A helical minibinder against a histidine-containing phosphotransfer protein

The target is a histidine-containing phosphotransfer protein from Myrtoideae. Its site is a mostly helical surface, where a patch of leucine, valine and phenylalanine is bordered by glutamines, acidic residues and arginines.

Target sequence: MNVGQMQLHKRLVDYKNSPITEGILDSQYLQLLGLQDESNPNLVVEVASLFFTDAEQLLNDLSRELTQQNVDFQQVDVHVDRLEGQSPSIGAPRLKNACIAFRHFRNTCQETNIPVYLRCLENMRQEFLLVKSKLETLFNLEQQIAAAGGTIPIGRPHL

Starting binder, 74 residues: GIKKKPKKAIDLARDVQEQPSAENIRAFQDQHKETVDSLDKLDPEDDDVQTMGMALKLLGYMNFLVAEKYAASQ

Co-folded model of the target and the binder:
Amino acid sequence: MNVGQMQLHKRLVDYKNSPITEGILDSQYLQLLGLQDESNPNLVVEVASLFFTDAEQLLNDLSRELTQQNVDFQQVDVHVDRLEGQSPSIGAPRLKNACIAFRHFRNTCQETNIPVYLRCLENMRQEFLLVKSKLETLFNLEQQIAAAGGTIPIGRPHL
Amino acid sequence: GIKKKPKKAIDLARDVQEQPSAENIRAFQDQHKETVDSLDKLDPEDDDVQTMGMALKLLGYMNFLVAEKYAASQ
């Protein structure tokens, strides 16, 4: 392993732990990494990519619904519930809490108060983008290490 | 072992997202059910079994959304 590969490896190790210490990802993310092995070496990348596509669609559907002349709040509730339900599976507690906050205002505010719901939606979108940004940076670092001829760690990091 | 079980379901979920079709959606749903059924035979207190179950639940949520949009477009 040359010096450049060692520095990329150090960046990968440091970066893998940062989202956990910032509370962006929780221990469920680490357990998902622990399912990766030689028979399914891209598990986390594949699950995350599927999640990004689906979550983006849910957030866009929410935005479209909340900006209609006659908002169908049953559909709003369905979309929020689905995004909240996915958040623990990917290990995203801040995103889950943003969905819970939306539901709290949904239960306590009038349906005519669209600006409150749009602000909650914007917060949900920002928390999703934060999770996506952290994971994409991690995946990009792993690709850089592979391109330099290094070995990408498979599975749960050892402490 | 247990770590191999989700790979086929993940591959089929990707196929559904990339090219939604009745064939791809059914193939995912059949594999998802088979994989979930195989977990019911394992120790429910095993951390890897629990994590696998959550990953399969995520895949189920994602397929349901794509399948609804596909059906609406038919």

The binder meets this surface with its first and third helices. Helix 1 lies along target Leu43, Val47 and Leu50, while helix 3 runs from target Gln31 and Leu35 across to Asp61 and Arg82. All structures and outcomes here come from computation, not experiment. Each variant carries one swap and is compared with its parent, the best design up to that point.

The Thr51 to Phe variant, in helix 3, is predicted to perform worse than the parent. The threonine hydrogen-bonds to target Gln31 and rests against Leu35. A phenyl ring cannot make that bond and needs much more room, either of which could matter, but the variant yields no reliable model of the complex to check against.

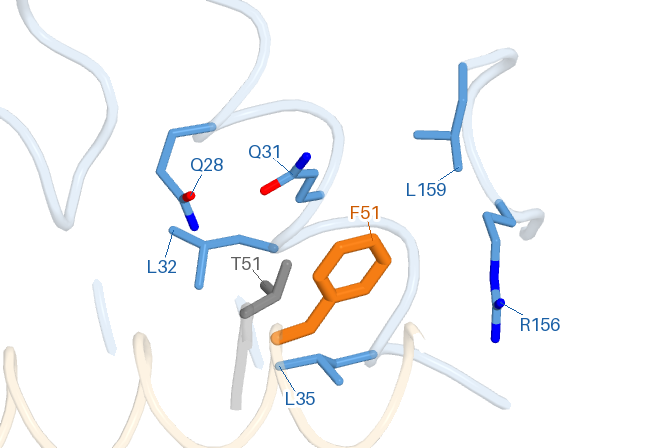
Binder Thr51 to Phe near target Gln31, Leu32 and Leu35, with the old side chain gray, the new one orange and target residues blue. Dashes in these pictures mark polar contacts in a single prediction; the text goes by what most predictions agree on, which may be fewer bonds.

Swapping Leu58 to Asn is expected to impair binding. In the middle of helix 3, the leucine lies against target Gln86 and Ser89. Those neighbors are polar, yet a small amide apparently cannot replace the leucine's nonpolar bulk. That remains an inference, since this variant cannot be placed on the target with confidence.

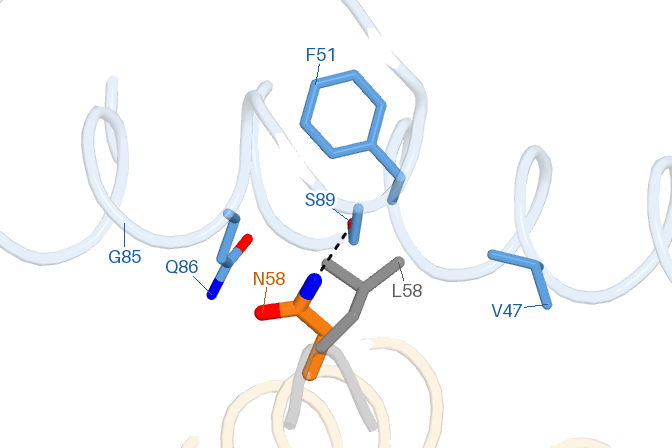
Binder Leu58 to Asn, with target Val47, Phe51, Gln86 and Ser89.

The Met62 to Lys change hurts predicted binding. One turn farther along, the methionine spans target Leu50 and Asp54. Lysine might seem a partner for the aspartate, but it would also bring a charge up against the leucine, which is probably costly. Its actual contacts are unclear, as no dependable pose emerges.

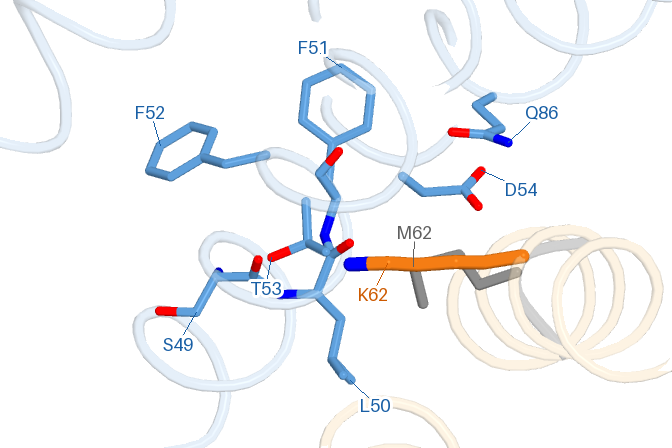
Binder Met62 to Lys, laid onto the parent's pose beside target Leu50, Phe51 and Asp54.

In the Phe64 to Asp variant, computed recognition of the target is greatly improved. The phenylalanine, toward the end of helix 3, leans on target Arg82, whereas the aspartate only grazes it. An acid may suit that positive neighborhood better than a ring, even without a salt bridge. Packing also adjusts elsewhere: binder Thr51 gains target Leu32 and binder Leu58 gains target Phe51, while binder Ile10 loses target Leu43 and binder Met62 loses target Leu50. This variant becomes the parent.

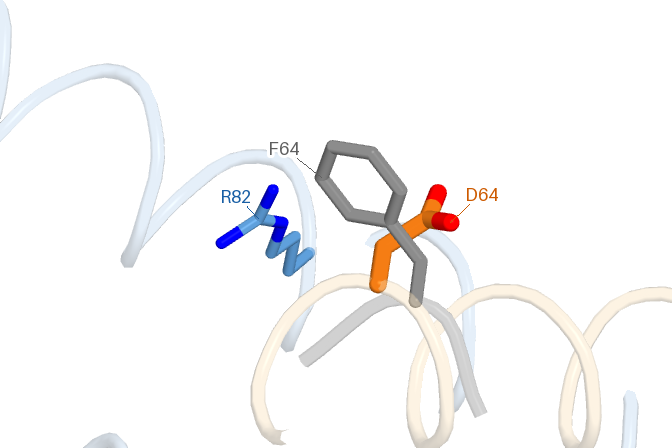
Binder Phe64 to Asp beside target Arg82.

The Ala13 to Leu variant is predicted to outperform that parent. Both side chains reach from helix 1 to target Leu50, but leucine presumably covers this hydrophobic residue more fully. Binder Met62 now meets target Leu50 and Phe51, and binder Pro6 meets target Leu43, although binder Leu58 leaves target Val47 and Phe51. Leu13 is carried forward with Asp64.

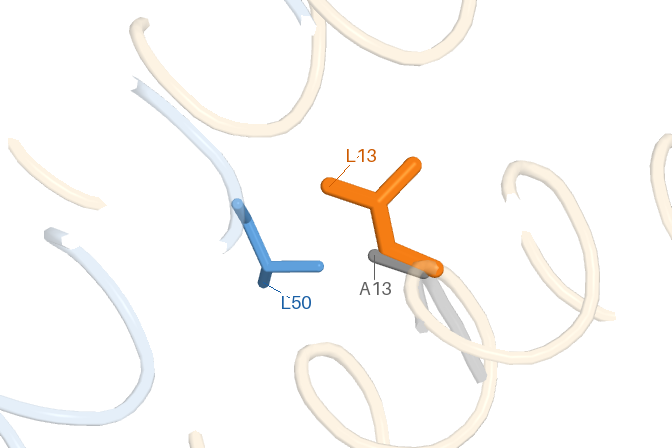
Binder Ala13 to Leu beside target Leu50.

Introduced into this binder, Leu65 to His severely impairs modelled binding. The leucine, late in helix 3, sits against target Gln57 and Leu58. Histidine keeps the latter contact, reaches target Arg82 and hydrogen-bonds to target Asp54. Distant contacts are lost, however, including the bond from binder Lys3 to the backbone of target Gly34. The polar ring may fit poorly enough to disturb how the binder sits.

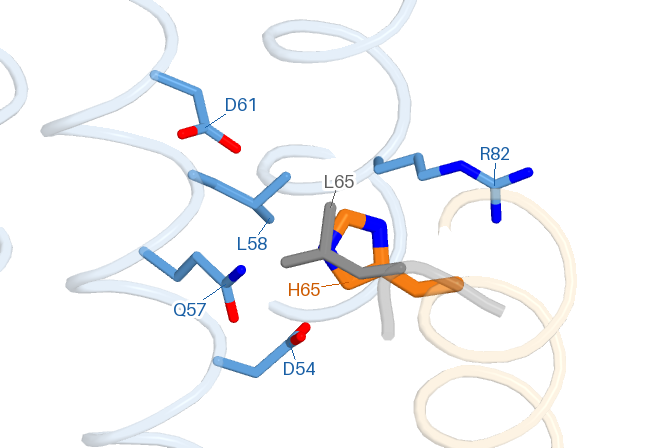
Binder Leu65 to His among target Asp54, Gln57, Leu58 and Arg82.

The Gln17 to Ile swap is predicted to hurt binding badly. From helix 1, the glutamine hydrogen-bonds to the backbone of target Leu50 and lies against Thr53. Isoleucine touches target Glu46 and Leu50 but has no side-chain group to make that bond. The whole pose shifts, with binder Ile10 moving onto target Leu35 and Asn40, which suggests that the glutamine helps hold the helix in register.

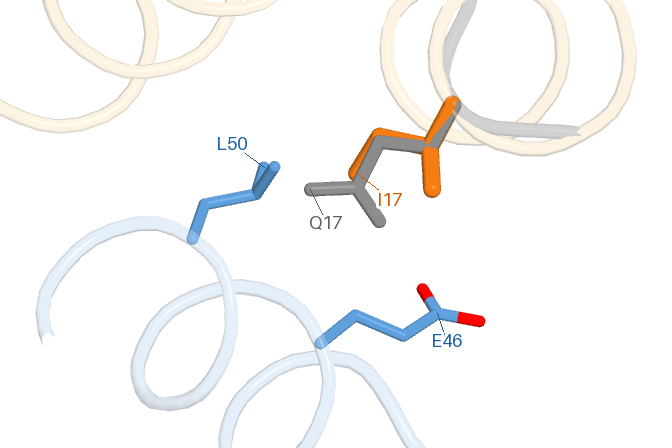
Binder Gln17 to Ile near target Glu46 and Leu50, with the parent laid onto the new pose.

With Glu68 to His, modelled recognition is poorer than in the parent. The glutamate, near the end of helix 3, forms a salt bridge with target Arg82, while histidine merely brushes that arginine and target Gln75. Losing the charge pair is the likely cost, since a mostly neutral imidazole offers an arginine much less than a carboxylate does.

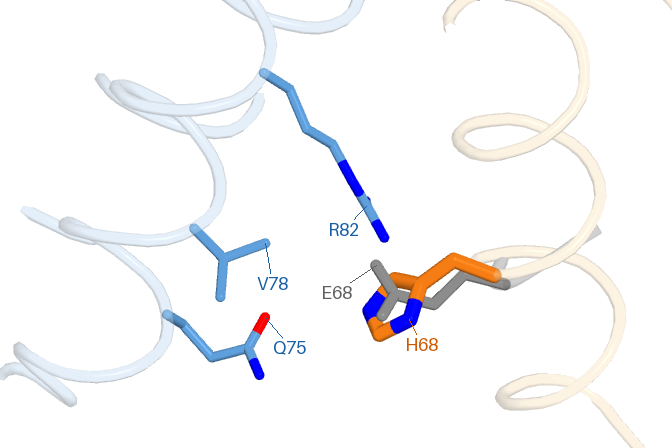
Binder Glu68 to His, with target Gln75, Val78 and Arg82.

Against the target, the Tyr61 to Ser variant is predicted to do better than the parent. The tyrosine on helix 3 lies over target Gly85 and Gln86. Serine gives up the glycine contact but stays against Gln86 and hydrogen-bonds to it, so a short polar group seems to fit here better than a large ring. Nearby, binder Leu65 trades target Gln57 for Asp54. Ser61 joins Leu13 and Asp64 in the parent.

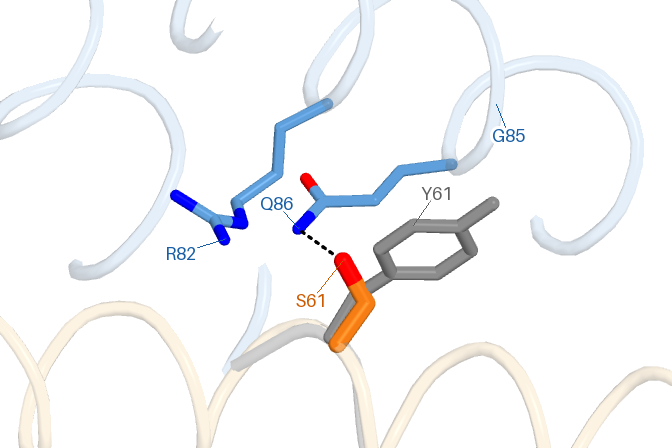
Binder Tyr61 to Ser, with target Arg82, Gly85 and Gln86.

Swapping Ala55 to Leu has essentially no effect on computed binding. The alanine on helix 3 scarcely reaches target Leu32, whereas leucine settles against Leu32, Leu43 and Val47. Meanwhile binder Thr51 loses its hydrogen bond to target Gln31, which may cancel the benefit of the added packing. The parent keeps alanine.

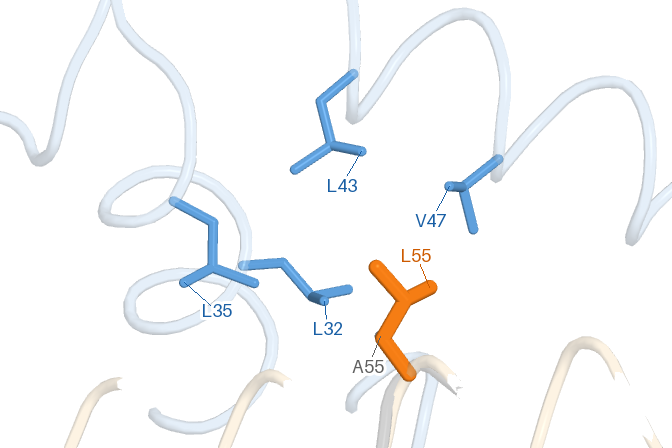
Binder Ala55 to Leu facing target Leu32, Leu35, Leu43 and Val47.

The Asp48 to Asn change is about neutral for predicted binding. Early in helix 3, either residue rests on target Leu35, so this contact appears not to depend on the charge. Small rearrangements elsewhere bring no net advantage, and the aspartate stays.

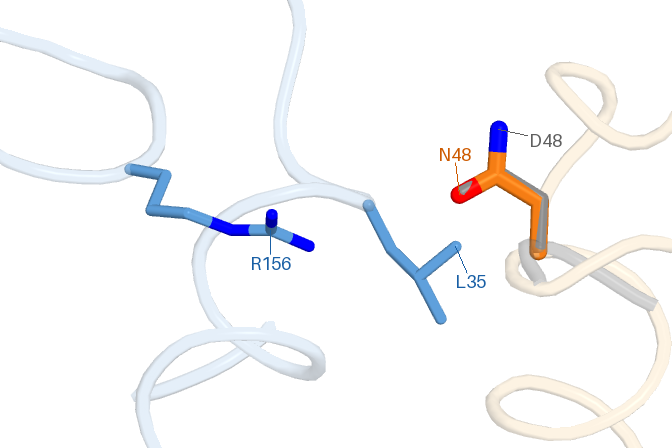
Binder Asp48 to Asn, with target Leu35 and Arg156.

In the Leu65 to Ile variant, recognition is expected to be poorer than in the parent. Both isomers touch target Leu58, but isoleucine exchanges target Asp54 for Arg82. Hydrophobicity alone therefore seems insufficient. Taken with the histidine result, this points to a preference for leucine's shape, which branches farther from the backbone than isoleucine does.

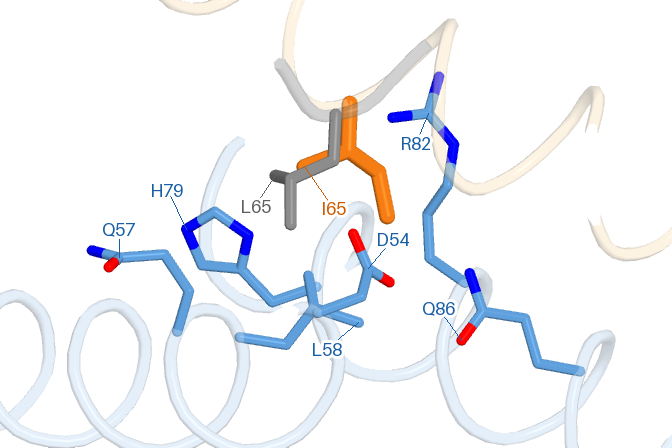
Binder Leu65 to Ile among target Asp54, Leu58 and Arg82.

The Met62 to Arg variant performs far worse than the parent in the predictions. Methionine by now contacts target Leu50, Phe51 and Asp54. Arginine makes a salt bridge with that aspartate and hydrogen-bonds to target Thr53 and the Leu50 backbone, but it leaves Phe51, and binder Gln17 loses its own bond to the same backbone. As with lysine, a charge seems a poor substitute for nonpolar packing here, even when it finds partners.

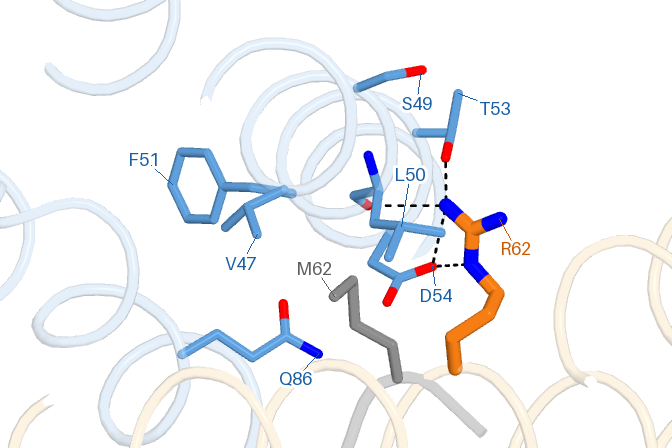
Binder Met62 to Arg, with target Leu50, Phe51, Thr53 and Asp54.

Introducing Ile10 to Met leaves modelled binding about where it was. The isoleucine on helix 1 contacts target Glu46 and Val47, and methionine takes target Leu43 and Leu50 instead. Binder Lys3 gains a backbone hydrogen bond to target Asn40, while binder Arg14 loses its salt bridge to target Glu46. It looks like an even trade, and the swap is not kept.

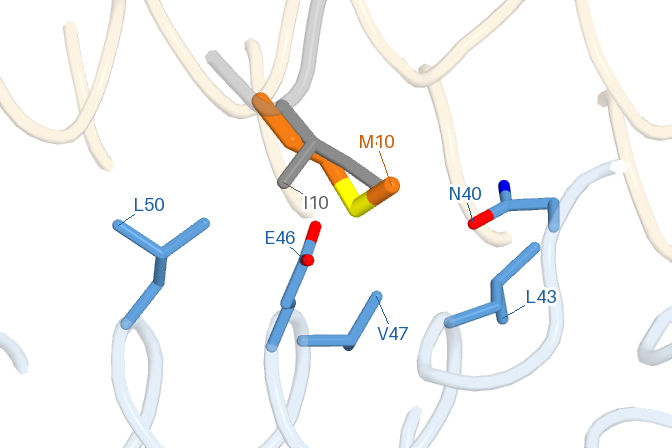
Binder Ile10 to Met along target Leu43, Glu46, Val47 and Leu50.

The Met54 to Gln change is predicted to be roughly neutral. This helix 3 methionine lies against target Gln28, Pro88 and Ser89, with a backbone hydrogen bond to the serine. Glutamine drops the proline contact but keeps that bond and adds a side-chain bond to Ser89, which plausibly compensates. Methionine is retained.

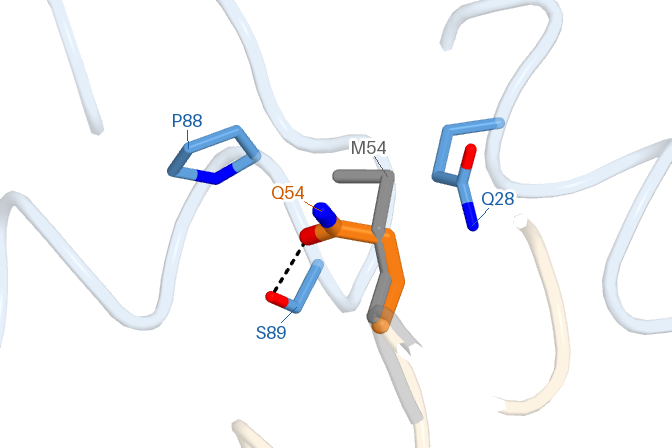
Binder Met54 to Gln, with target Gln28, Pro88 and Ser89.

In the Leu58 to Phe variant, computed recognition is about equal to the parent's. The ring keeps the leucine's contacts with target Gln86 and Ser89 and extends to Val47, Phe51 and Ile90. However, binder Met54 loses its hold on target Pro88 and its backbone bond to Ser89, and binder Asp48 leaves target Leu35. Making room for the ring may cost as much as it gains, and leucine stays.

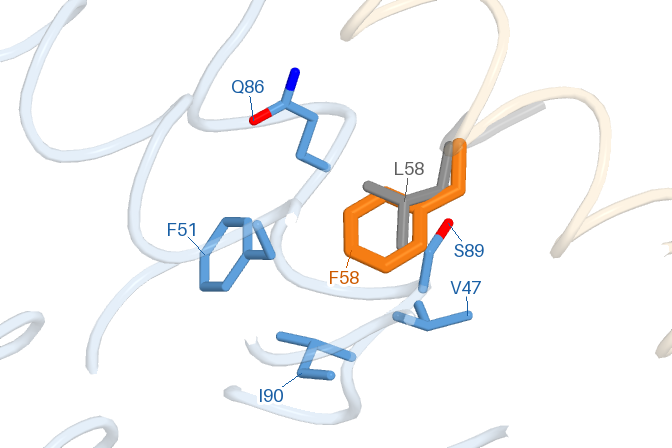
Binder Leu58 to Phe among target Val47, Phe51, Gln86, Ser89 and Ile90.

The Gln17 to Tyr variant is predicted to fare far worse than the parent. A long, rigid phenol is unlikely to reproduce the glutamine's hydrogen bond to the backbone of target Leu50. That reading agrees with the isoleucine result, although the modelled complex is too uncertain to show where the tyrosine goes.

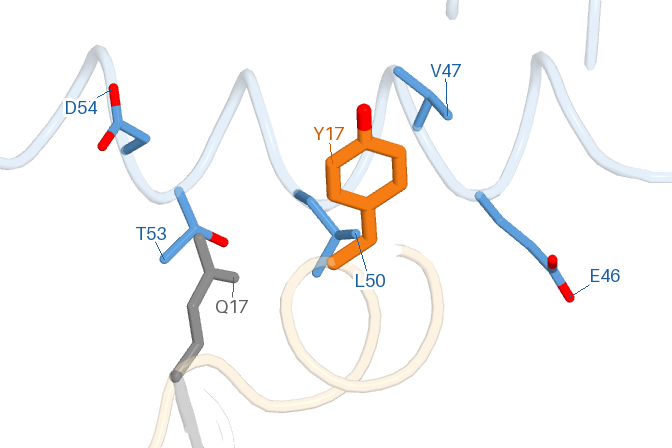
Binder Gln17 to Tyr, laid onto the parent's pose near target Leu50, Thr53 and Asp54.

The best design overall combines Ala13 to Leu, Tyr61 to Ser and Phe64 to Asp. Its predicted binding is far better than that of the start, and its interface is modelled with confidence.

Final binder: GIKKKPKKAIDLLRDVQEQPSAENIRAFQDQHKETVDSLDKLDPEDDDVQTMGMALKLLGSMNDLVAEKYAASQ

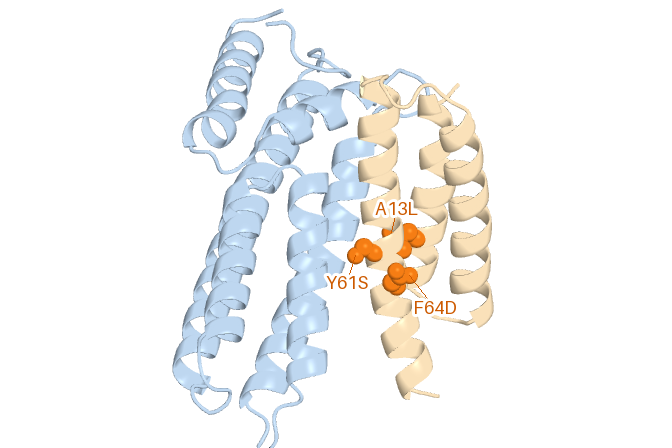
The final complex, with the target pale blue, the binder pale orange and the side chains that differ from the start as orange spheres.

The predictions favor a binder that covers target Leu50 and its surroundings with well-fitted nonpolar side chains: leucine at binder position 13, methionine at 62 and leucine at 65. Binder position 58 wants hydrophobic bulk, with leucine and phenylalanine serving about equally. Around this core they favor specific polar partners, namely binder Gln17 for the backbone of target Leu50, binder Thr51 for target Gln31 and binder Ser61 for target Gln86. Near target Arg82 they favor acids, with binder Glu68 making the salt bridge and Asp64 close by.

Binder positions 10, 48, 54 and 55 tolerate the alternatives tried, without gain. The models argue against positive charge at binder position 62, histidine or isoleucine at 65, asparagine at 58, histidine at 68, isoleucine or tyrosine at 17, and the aromatic rings examined at 51, 61 and 64. Extra contacts are no guarantee of better predicted binding, particularly when they come at the expense of a hydrogen bond the binder already makes.